# Side-chain replacements in a minibinder for a DUF4440 protein

The target was a DUF4440 domain-containing protein from Bacillales, and the sequence used may represent a single domain of it. The site lay across several of its strands and their adjoining loops, where exposed hydrophobic side chains sat among charged ones. All structures and binding outcomes described here were computed, and none was measured.

Target sequence: MENESAALKKHLCQLEQMLLKPEIRSSPKEPEKLLADDFFEFGSSGVDEGGLNIRKMTLYDFKIHPLSENAVLPTFRVKDETRRQDTLRSSIWKFCDGRWQMFFHQGTLIKS

Starting binder, 92 residues: QSSIKDFADNIGFAIEVSEEDAEKKIEEIIKEHPNLEPQPQDDEGTRFSPESGVEGAHTYIDKKTGELYLLLLLLLNGKFLLFLLNLAAENQ

Co-folded model of the target and the binder:
Amino acid sequence: MENESAALKKHLCQLEQMLLKPEIRSSPKEPEKLLADDFFEFGSSGVDEGGLNIRKMTLYDFKIHPLSENAVLPTFRVKDETRRQDTLRSSIWKFCDGRWQMFFHQGTLIKS
Amino acid sequence: QSSIKDFADNIGFAIEVSEEDAEKKIEEIIKEHPNLEPQPQDDEGTRFSPESGVEGAHTYIDKKTGELYLLLLLLLNGKFLLFLLNLAAENQ
């Protein structure tokens, strides 16, 4: 139903925005509430230093793309004001164990 | 000879491919669209669960139009699904 899709879009947008918050990104425990149990980073995160460079990031152009009944692919842009760069992001969220969990995330640099 | 934009818009989220045909189909898309240039991932890289089903994820820019595309190969429910999404033009 259309209302359920709009509610899901809003909910997943809020979850993605939460993962951009500095207090979440700098904590080892807070992201685990939203990630799949064996989720890990392939590549660098917080590249500059061990969490002292808190990045100010704004999410926009959020869209969702259903993959199955319990799996959704959001796409969105992130403006990183700290690094002065934009990325194009996509994730896969699955509804497992009574909660939405992120199973995949990637970012692509947008050239100026 | 349809444009990459027509392919992305008409396919929507998925076409089913066989495992044997997936790389060939991706190569055909790239070959038929010589203006596509691969874009680097950010320095955070790719993050995933091994059980995500993602077999490949690549972003391209069409240097002629400035449009960005996500090409995603996903193994979901025992089927390989190829997603090609137009993510909008780069200039903003």

In the starting model, a long binder loop from Pro40 to Val54 ran along target residues Phe103 to Leu109, making backbone hydrogen bonds. Binder strands laid hydrophobic side chains on target Leu67, Leu73, Leu88 and Ile92. Every replacement below was made in the binder, and each variant was compared with the current lead, initially the starting design.

## The long loop and the strand around position 87

Trial 1 combined p.Ser52Val and p.Ala89Tyr, both in loops. Ser52 had rested against target Phe103, while Ala89 had no consistent contact. The variant was a poorer predicted binder and could not be placed on the target with confidence. Both replacements added bulk and either might have caused crowding, but their effects could not be separated.

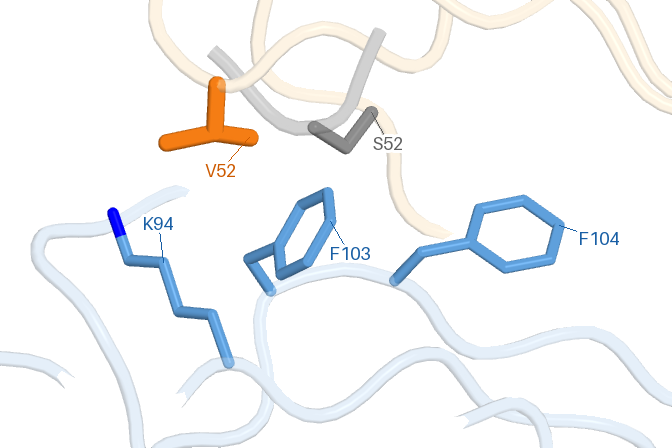
The p.Ser52Val replacement near target Lys94, Phe103 and Phe104, with the old side chain gray, the new one orange and target residues blue. Throughout, dashed lines are the polar contacts of just the one model drawn; the text follows the consensus of the predictions, so the two can differ.

In trial 2, p.Arg47Ser shortened a loop residue that had lain against target Phe39, Glu41 and His105 and hydrogen-bonded to His105. It had also sat near the like charges of target Arg25 and Arg89. Predicted binding was about unchanged, and the lead stayed. Ser47 held no lasting contact, although binder Gln39 now met target Thr108 and binder Thr59 bonded to target Gln106. Relief from charge repulsion may have offset the lost packing.

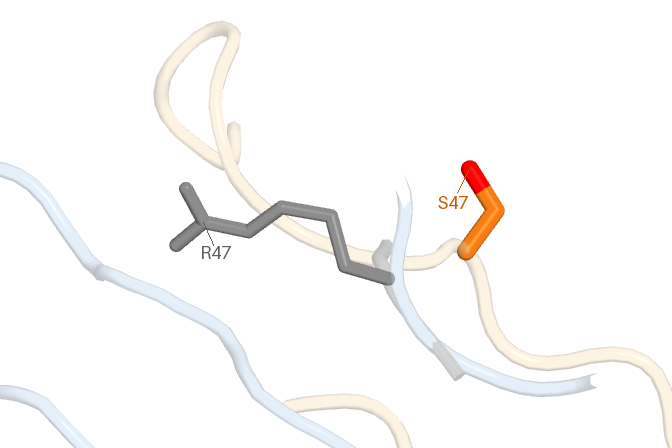
The p.Arg47Ser replacement, with the old binder laid onto the new pose and no target residue near enough to draw.

Trial 3 introduced p.Leu87Lys on the binder's fifth strand, where leucine had packed against target Leu88. This gave a poorer predicted binder, with no reliable pose. A positive charge was probably ill suited to a spot beside a target leucine and close to target Arg77.

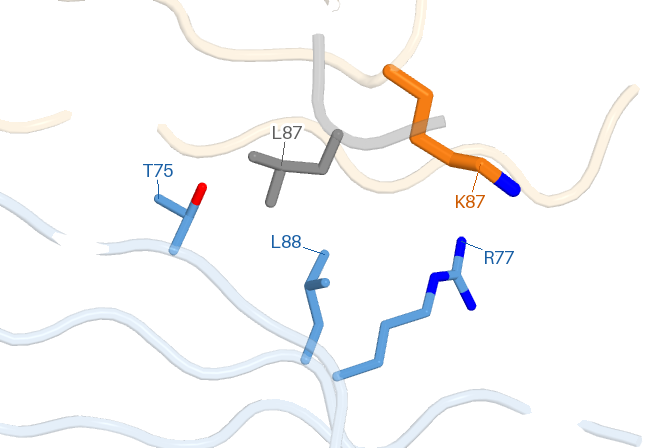
The p.Leu87Lys variant laid onto the earlier pose, with target Thr75, Arg77 and Leu88.

Trial 4 tested p.Arg47Gln, putting a neutral amide in place of the arginine that lay on target Phe39, Glu41 and His105. The variant was neither a better nor a poorer predicted binder and was not kept. Like serine, glutamine found no stable partner, suggesting that the arginine's contacts brought little net benefit.

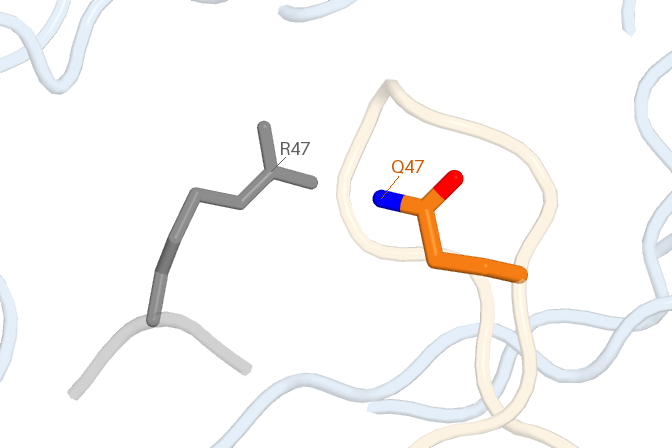
The p.Arg47Gln replacement, with the old binder laid onto the new pose and no target residue within drawing range.

With p.Leu87Ala, trial 5 cut the side chain resting on target Leu88 down to a methyl group. A poorer predicted binder resulted, and its placement was uncertain. Alanine brought no charge, so the likely problem was that it was too short to cover this patch.

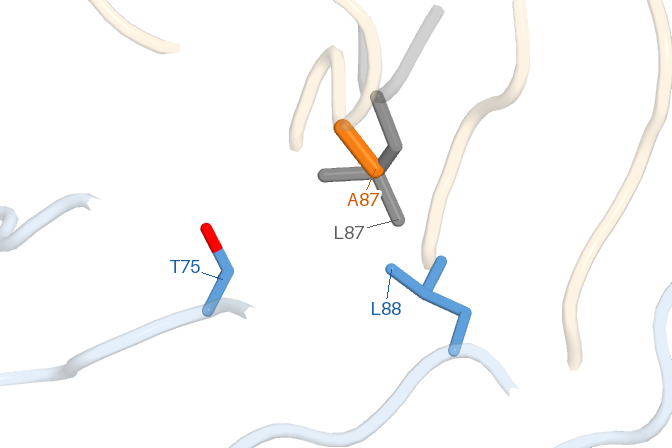
The p.Leu87Ala replacement beside target Thr75 and Leu88.

## The second and fourth strands

Trial 6 made p.Glu37Asp on the second strand, where glutamate had no regular contact with the target. The variant was a comparable predicted binder, so the lead stood. Asp37 also stayed free of the target. Elsewhere, binder Gln39 reached target Thr108, and binder Arg47 moved away from target Arg25 and lost its packing on His105. Keeping the same charge outside the interface presumably changed little.

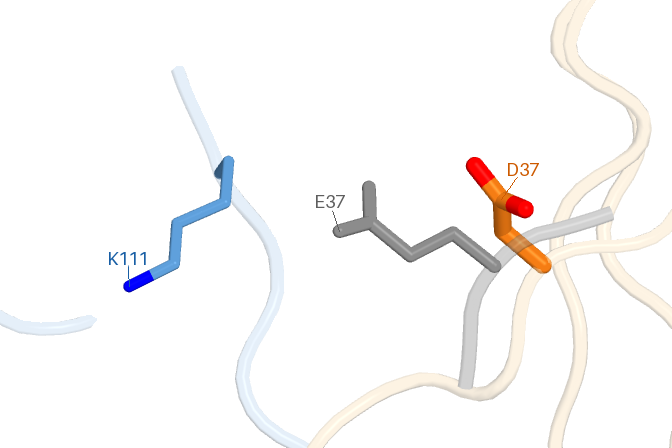
The p.Glu37Asp replacement, shown with target Lys111.

In trial 7, p.Leu74Ala trimmed a fourth-strand residue that had touched target Ile92. Predicted binding stayed about level, and the replacement was not adopted. Alanine no longer reached the target, which implied that this hydrophobic contact was dispensable in the starting design.

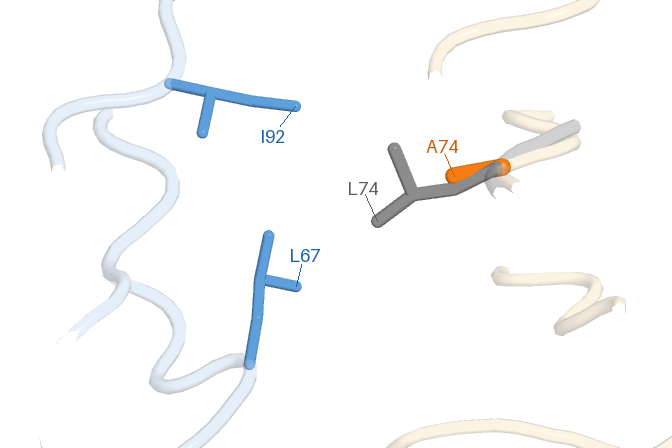
The p.Leu74Ala replacement opposite target Leu67 and Ile92.

## The end of the fifth strand and its partners in the interface

Trial 8 applied p.Ala88Gly to a fifth-strand residue that had lacked any steady target contact. The variant was a far better predicted binder and became the current lead. Gly88 itself only grazed target Arg77, but binder Glu90 gained a backbone hydrogen bond to that arginine, and in this model binder residues 87 and 89 made such bonds too. Glycine's small size and backbone freedom probably let the segment settle around Arg77. The shifts of binder Gln39 and Arg47 seen in trial 6 recurred, but they had brought no gain there.

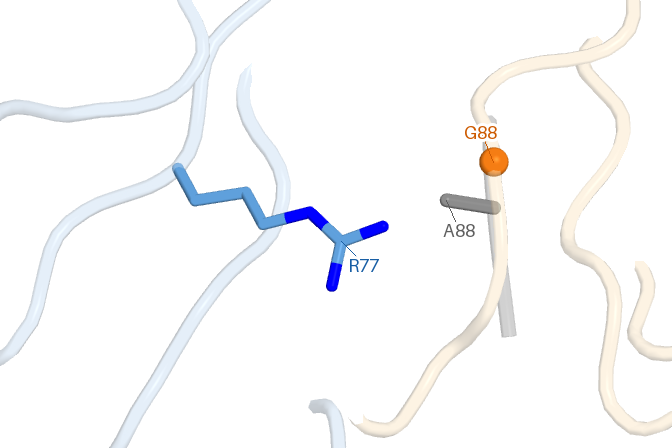
The p.Ala88Gly replacement next to target Arg77.

Trial 9 placed p.Gly88Asn at the glycine that just brushed target Arg77. It yielded a poorer predicted binder. Asn88 made only glancing contact with target Lys63 and Leu88. Binder Ala89 and Glu90 lost their backbone bonds to Arg77, and binder Gln39 left target Thr108. Together with the alanine result, this suggested that a side chain here hindered the backbone's approach.

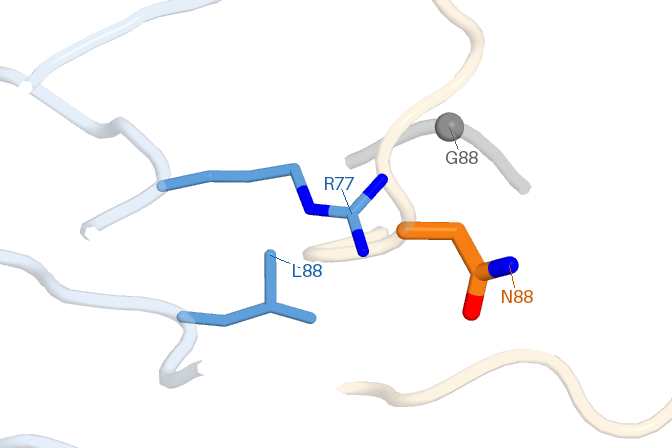
The p.Gly88Asn replacement with target Arg77 and Leu88.

Trial 10 paired p.Asp43Ser with p.Glu51Asp in the long loop. In the current lead, Asp43 had scarcely touched target Ser45. Glu51 had lain on target Phe103 and made a backbone hydrogen bond to Lys94, close to the like charge of Asp38. The pair made a much poorer predicted binder, without a dependable pose. The shorter aspartate may have covered Phe103 less well, or the loop may have needed Asp43, but neither replacement was tested alone.

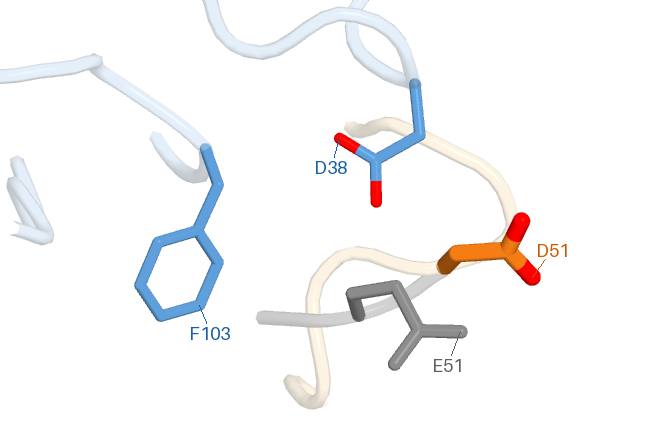
The p.Glu51Asp replacement near target Asp38 and Phe103.

Trial 11 joined p.Thr59Val and p.Leu87Arg. Thr59, on the third strand, had both packed against and hydrogen-bonded to target Thr108. Leu87 had covered target Thr75 and Leu88, its backbone bonded to Arg77. This was a far poorer predicted binder, and no convincing complex emerged. Valine lacked threonine's hydroxyl, while arginine brought positive charge near target Arg77, so either could have been responsible.

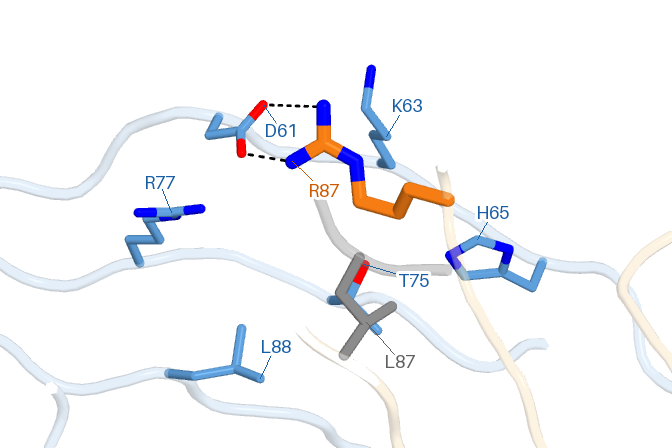
The p.Leu87Arg replacement among target residues including His65, Thr75, Arg77 and Leu88.

Trial 12 combined p.Asp43Ser and p.Ala89Ile. Asp43 had only skimmed target Ser45, and Ala89 had bonded to target Arg77 through its backbone. Again the result was a much poorer predicted binder whose position was unresolved. A branched side chain might have disturbed the loop at Arg77. However, p.Asp43Ser was shared with trial 10 and remained an equally plausible cause.

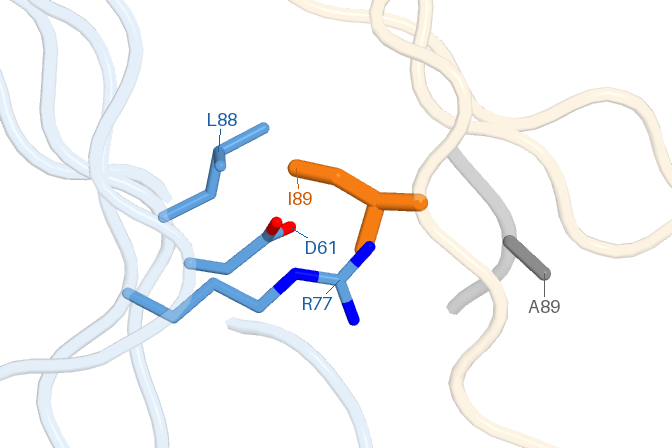
The p.Ala89Ile variant laid onto the earlier pose, with target Asp61, Arg77 and Leu88.

## The hydrophobic patch at target Leu67 and Leu73

Trial 13 made two strand replacements, p.Leu72Ile and p.Phe83Val. Leu72 had sat against target Leu73, and Phe83 against target Leu67. The variant was a better predicted binder, and both replacements passed into the current lead. Ile72 kept the Leu73 contact, whereas Val83 touched Leu67 and Leu73 only lightly. Binder Leu74 now packed on target Ile92, and binder Leu76 on target Ala71. Beta-branched residues generally suit strands, and losing the bulky ring may have let neighbors close in, though neither replacement could be credited alone.

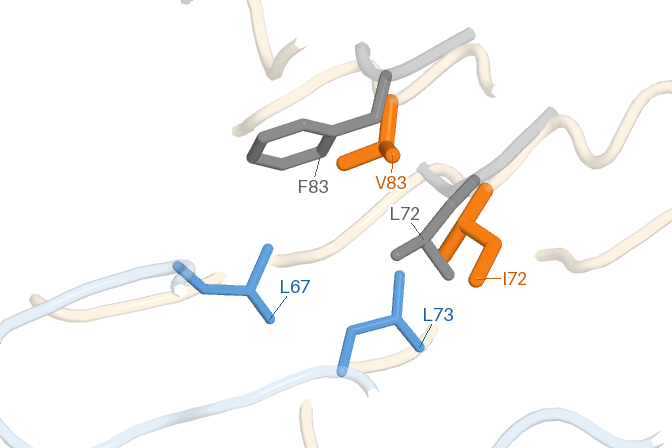
The p.Leu72Ile and p.Phe83Val replacements facing target Leu67 and Leu73.

## Along target His105 to Leu109

Trial 14 brought together p.Arg47Phe and p.Thr59Ser. In the current lead, Arg47 had made only faint contact with target Phe40 and His105, while Thr59 packed on and bonded to target Thr108. The variant was a roughly equal predicted binder and was not carried forward. Phe47 nestled against target Phe39, Glu41, Phe42 and His105, with a backbone-to-backbone bond to His105. Ser59 retained the Thr108 contacts, but binder Ala57 lost its backbone bond to target Gln106. The ring seemed to suit its aromatic surroundings, yet the pair gave no net gain.

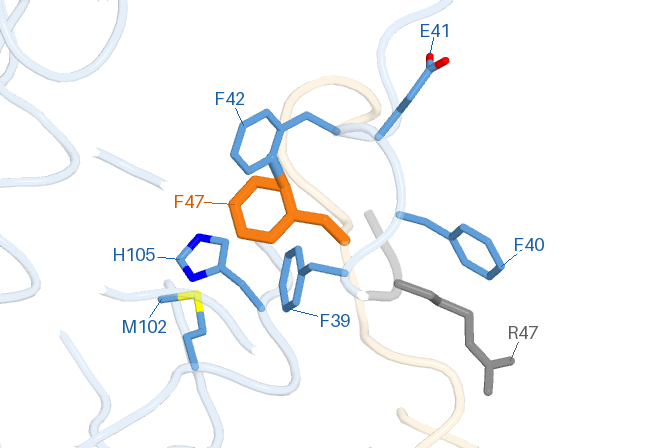
The p.Arg47Phe replacement with target residues including Phe39, Glu41, Phe42 and His105.

In trial 15, p.Asp42Trp replaced a loop aspartate that had formed salt bridges with target Arg83 and Arg89. It had also packed on target Thr87, Gly107 and Leu109 and paired its backbone with Gly107. Predicted binding hardly moved, leaving the lead in place. Trp42 kept that packing and backbone bond and spread onto target Gln85, Arg89 and Thr108. The salt bridges disappeared, and binder Gln39 and Pro40 lost their hold on target Leu109. Broader packing apparently just balanced these losses.

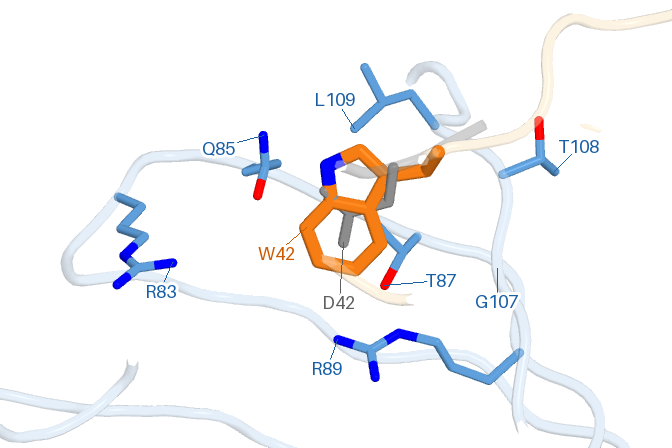
The p.Asp42Trp replacement among target residues including Arg83, Thr87, Arg89 and Leu109.

Trial 16 tested p.Thr59Ser alone, removing a methyl group from the residue that lay on and bonded to target Thr108. It produced a far poorer predicted binder. Ser59 preserved both interactions, but hydrogen bonds from binder Gln39 to target Leu109 and from binder Ala57 to target Gln106 were lost, as was binder Leu74's packing on target Ile92. The local contacts did not explain so large a drop. Threonine's branching may have steadied the strand, and Phe47 may have compensated for its absence in trial 14.

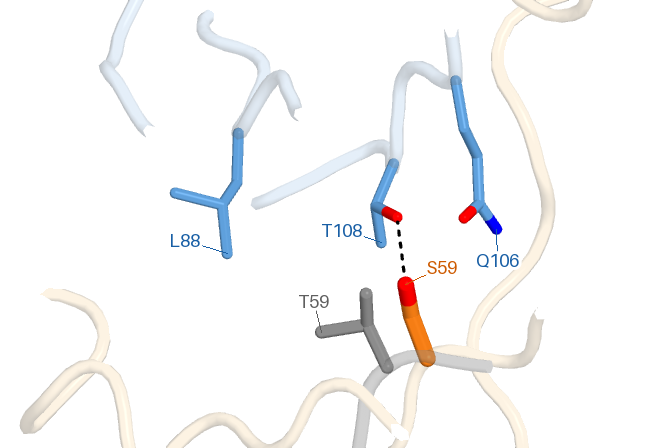
The p.Thr59Ser replacement beside target Leu88, Gln106 and Thr108.

## Opposite target Thr75 and Leu88

Trial 17 introduced p.Leu87Gln, where leucine had packed on target Thr75 and Leu88 and made a backbone bond to Arg77. This was a better predicted binder and became the current lead. Gln87 kept those contacts and added a hydrogen bond to Thr75, while binder Phe13 gained packing on target Leu73. Glutamine probably supplied the reach that alanine lacked, without the charge of lysine or arginine. The Gln39 and Ala57 bonds lost in trial 16 were lost here as well, so they did not appear essential.

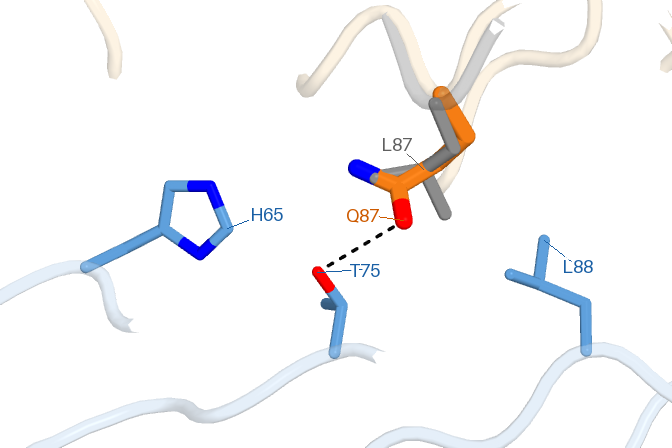
The p.Leu87Gln replacement with target His65, Thr75 and Leu88.

## What the target wants from a binder

The best design overall carried p.Leu72Ile, p.Phe83Val, p.Leu87Gln and p.Ala88Gly. It was a far better predicted binder than the starting design, with a confidently modelled interface.

Final binder: QSSIKDFADNIGFAIEVSEEDAEKKIEEIIKEHPNLEPQPQDDEGTRFSPESGVEGAHTYIDKKTGELYLLILLLLNGKFLLVLLNQGAENQ

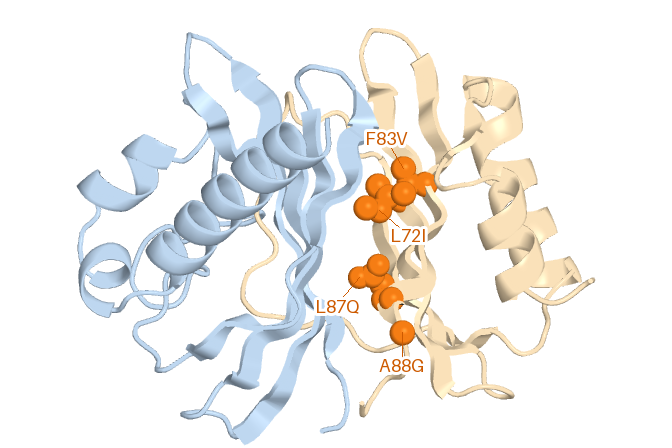
The final complex, with the target pale blue, the binder pale orange and side chains that differ from the start as orange spheres.

The predictions favored a binder whose backbone could gather around target Arg77. That called for glycine at binder position 88 rather than alanine or asparagine. Position 87 did best with a fairly long, neutral side chain able to cover target Leu88 and hydrogen-bond to Thr75. Alanine and positive charge were disfavored there, although arginine was tried only in a pair. Bulky residues at position 89 likewise appeared only in pairs, both poorer predicted binders.

The models also favored threonine at binder position 59, against target Thr108, and the Ile72 and Val83 combination facing the target's leucine patch. Binder Phe13, Leu74 and Leu76 added hydrophobic cover there.

The long loop carried much of the remaining interface, pairing its backbone with target Phe103, His105, Gly107 and Leu109. Binder Phe48 and Val54 covered target Phe104, and binder Asp42 and Glu44 met target Arg89 and Arg55. Positions 42 and 47 tolerated quite different side chains without a net predicted gain. Asp43, Glu51 and Ser52 were best left as they were, since every paired trial that altered them gave a poorer predicted binder.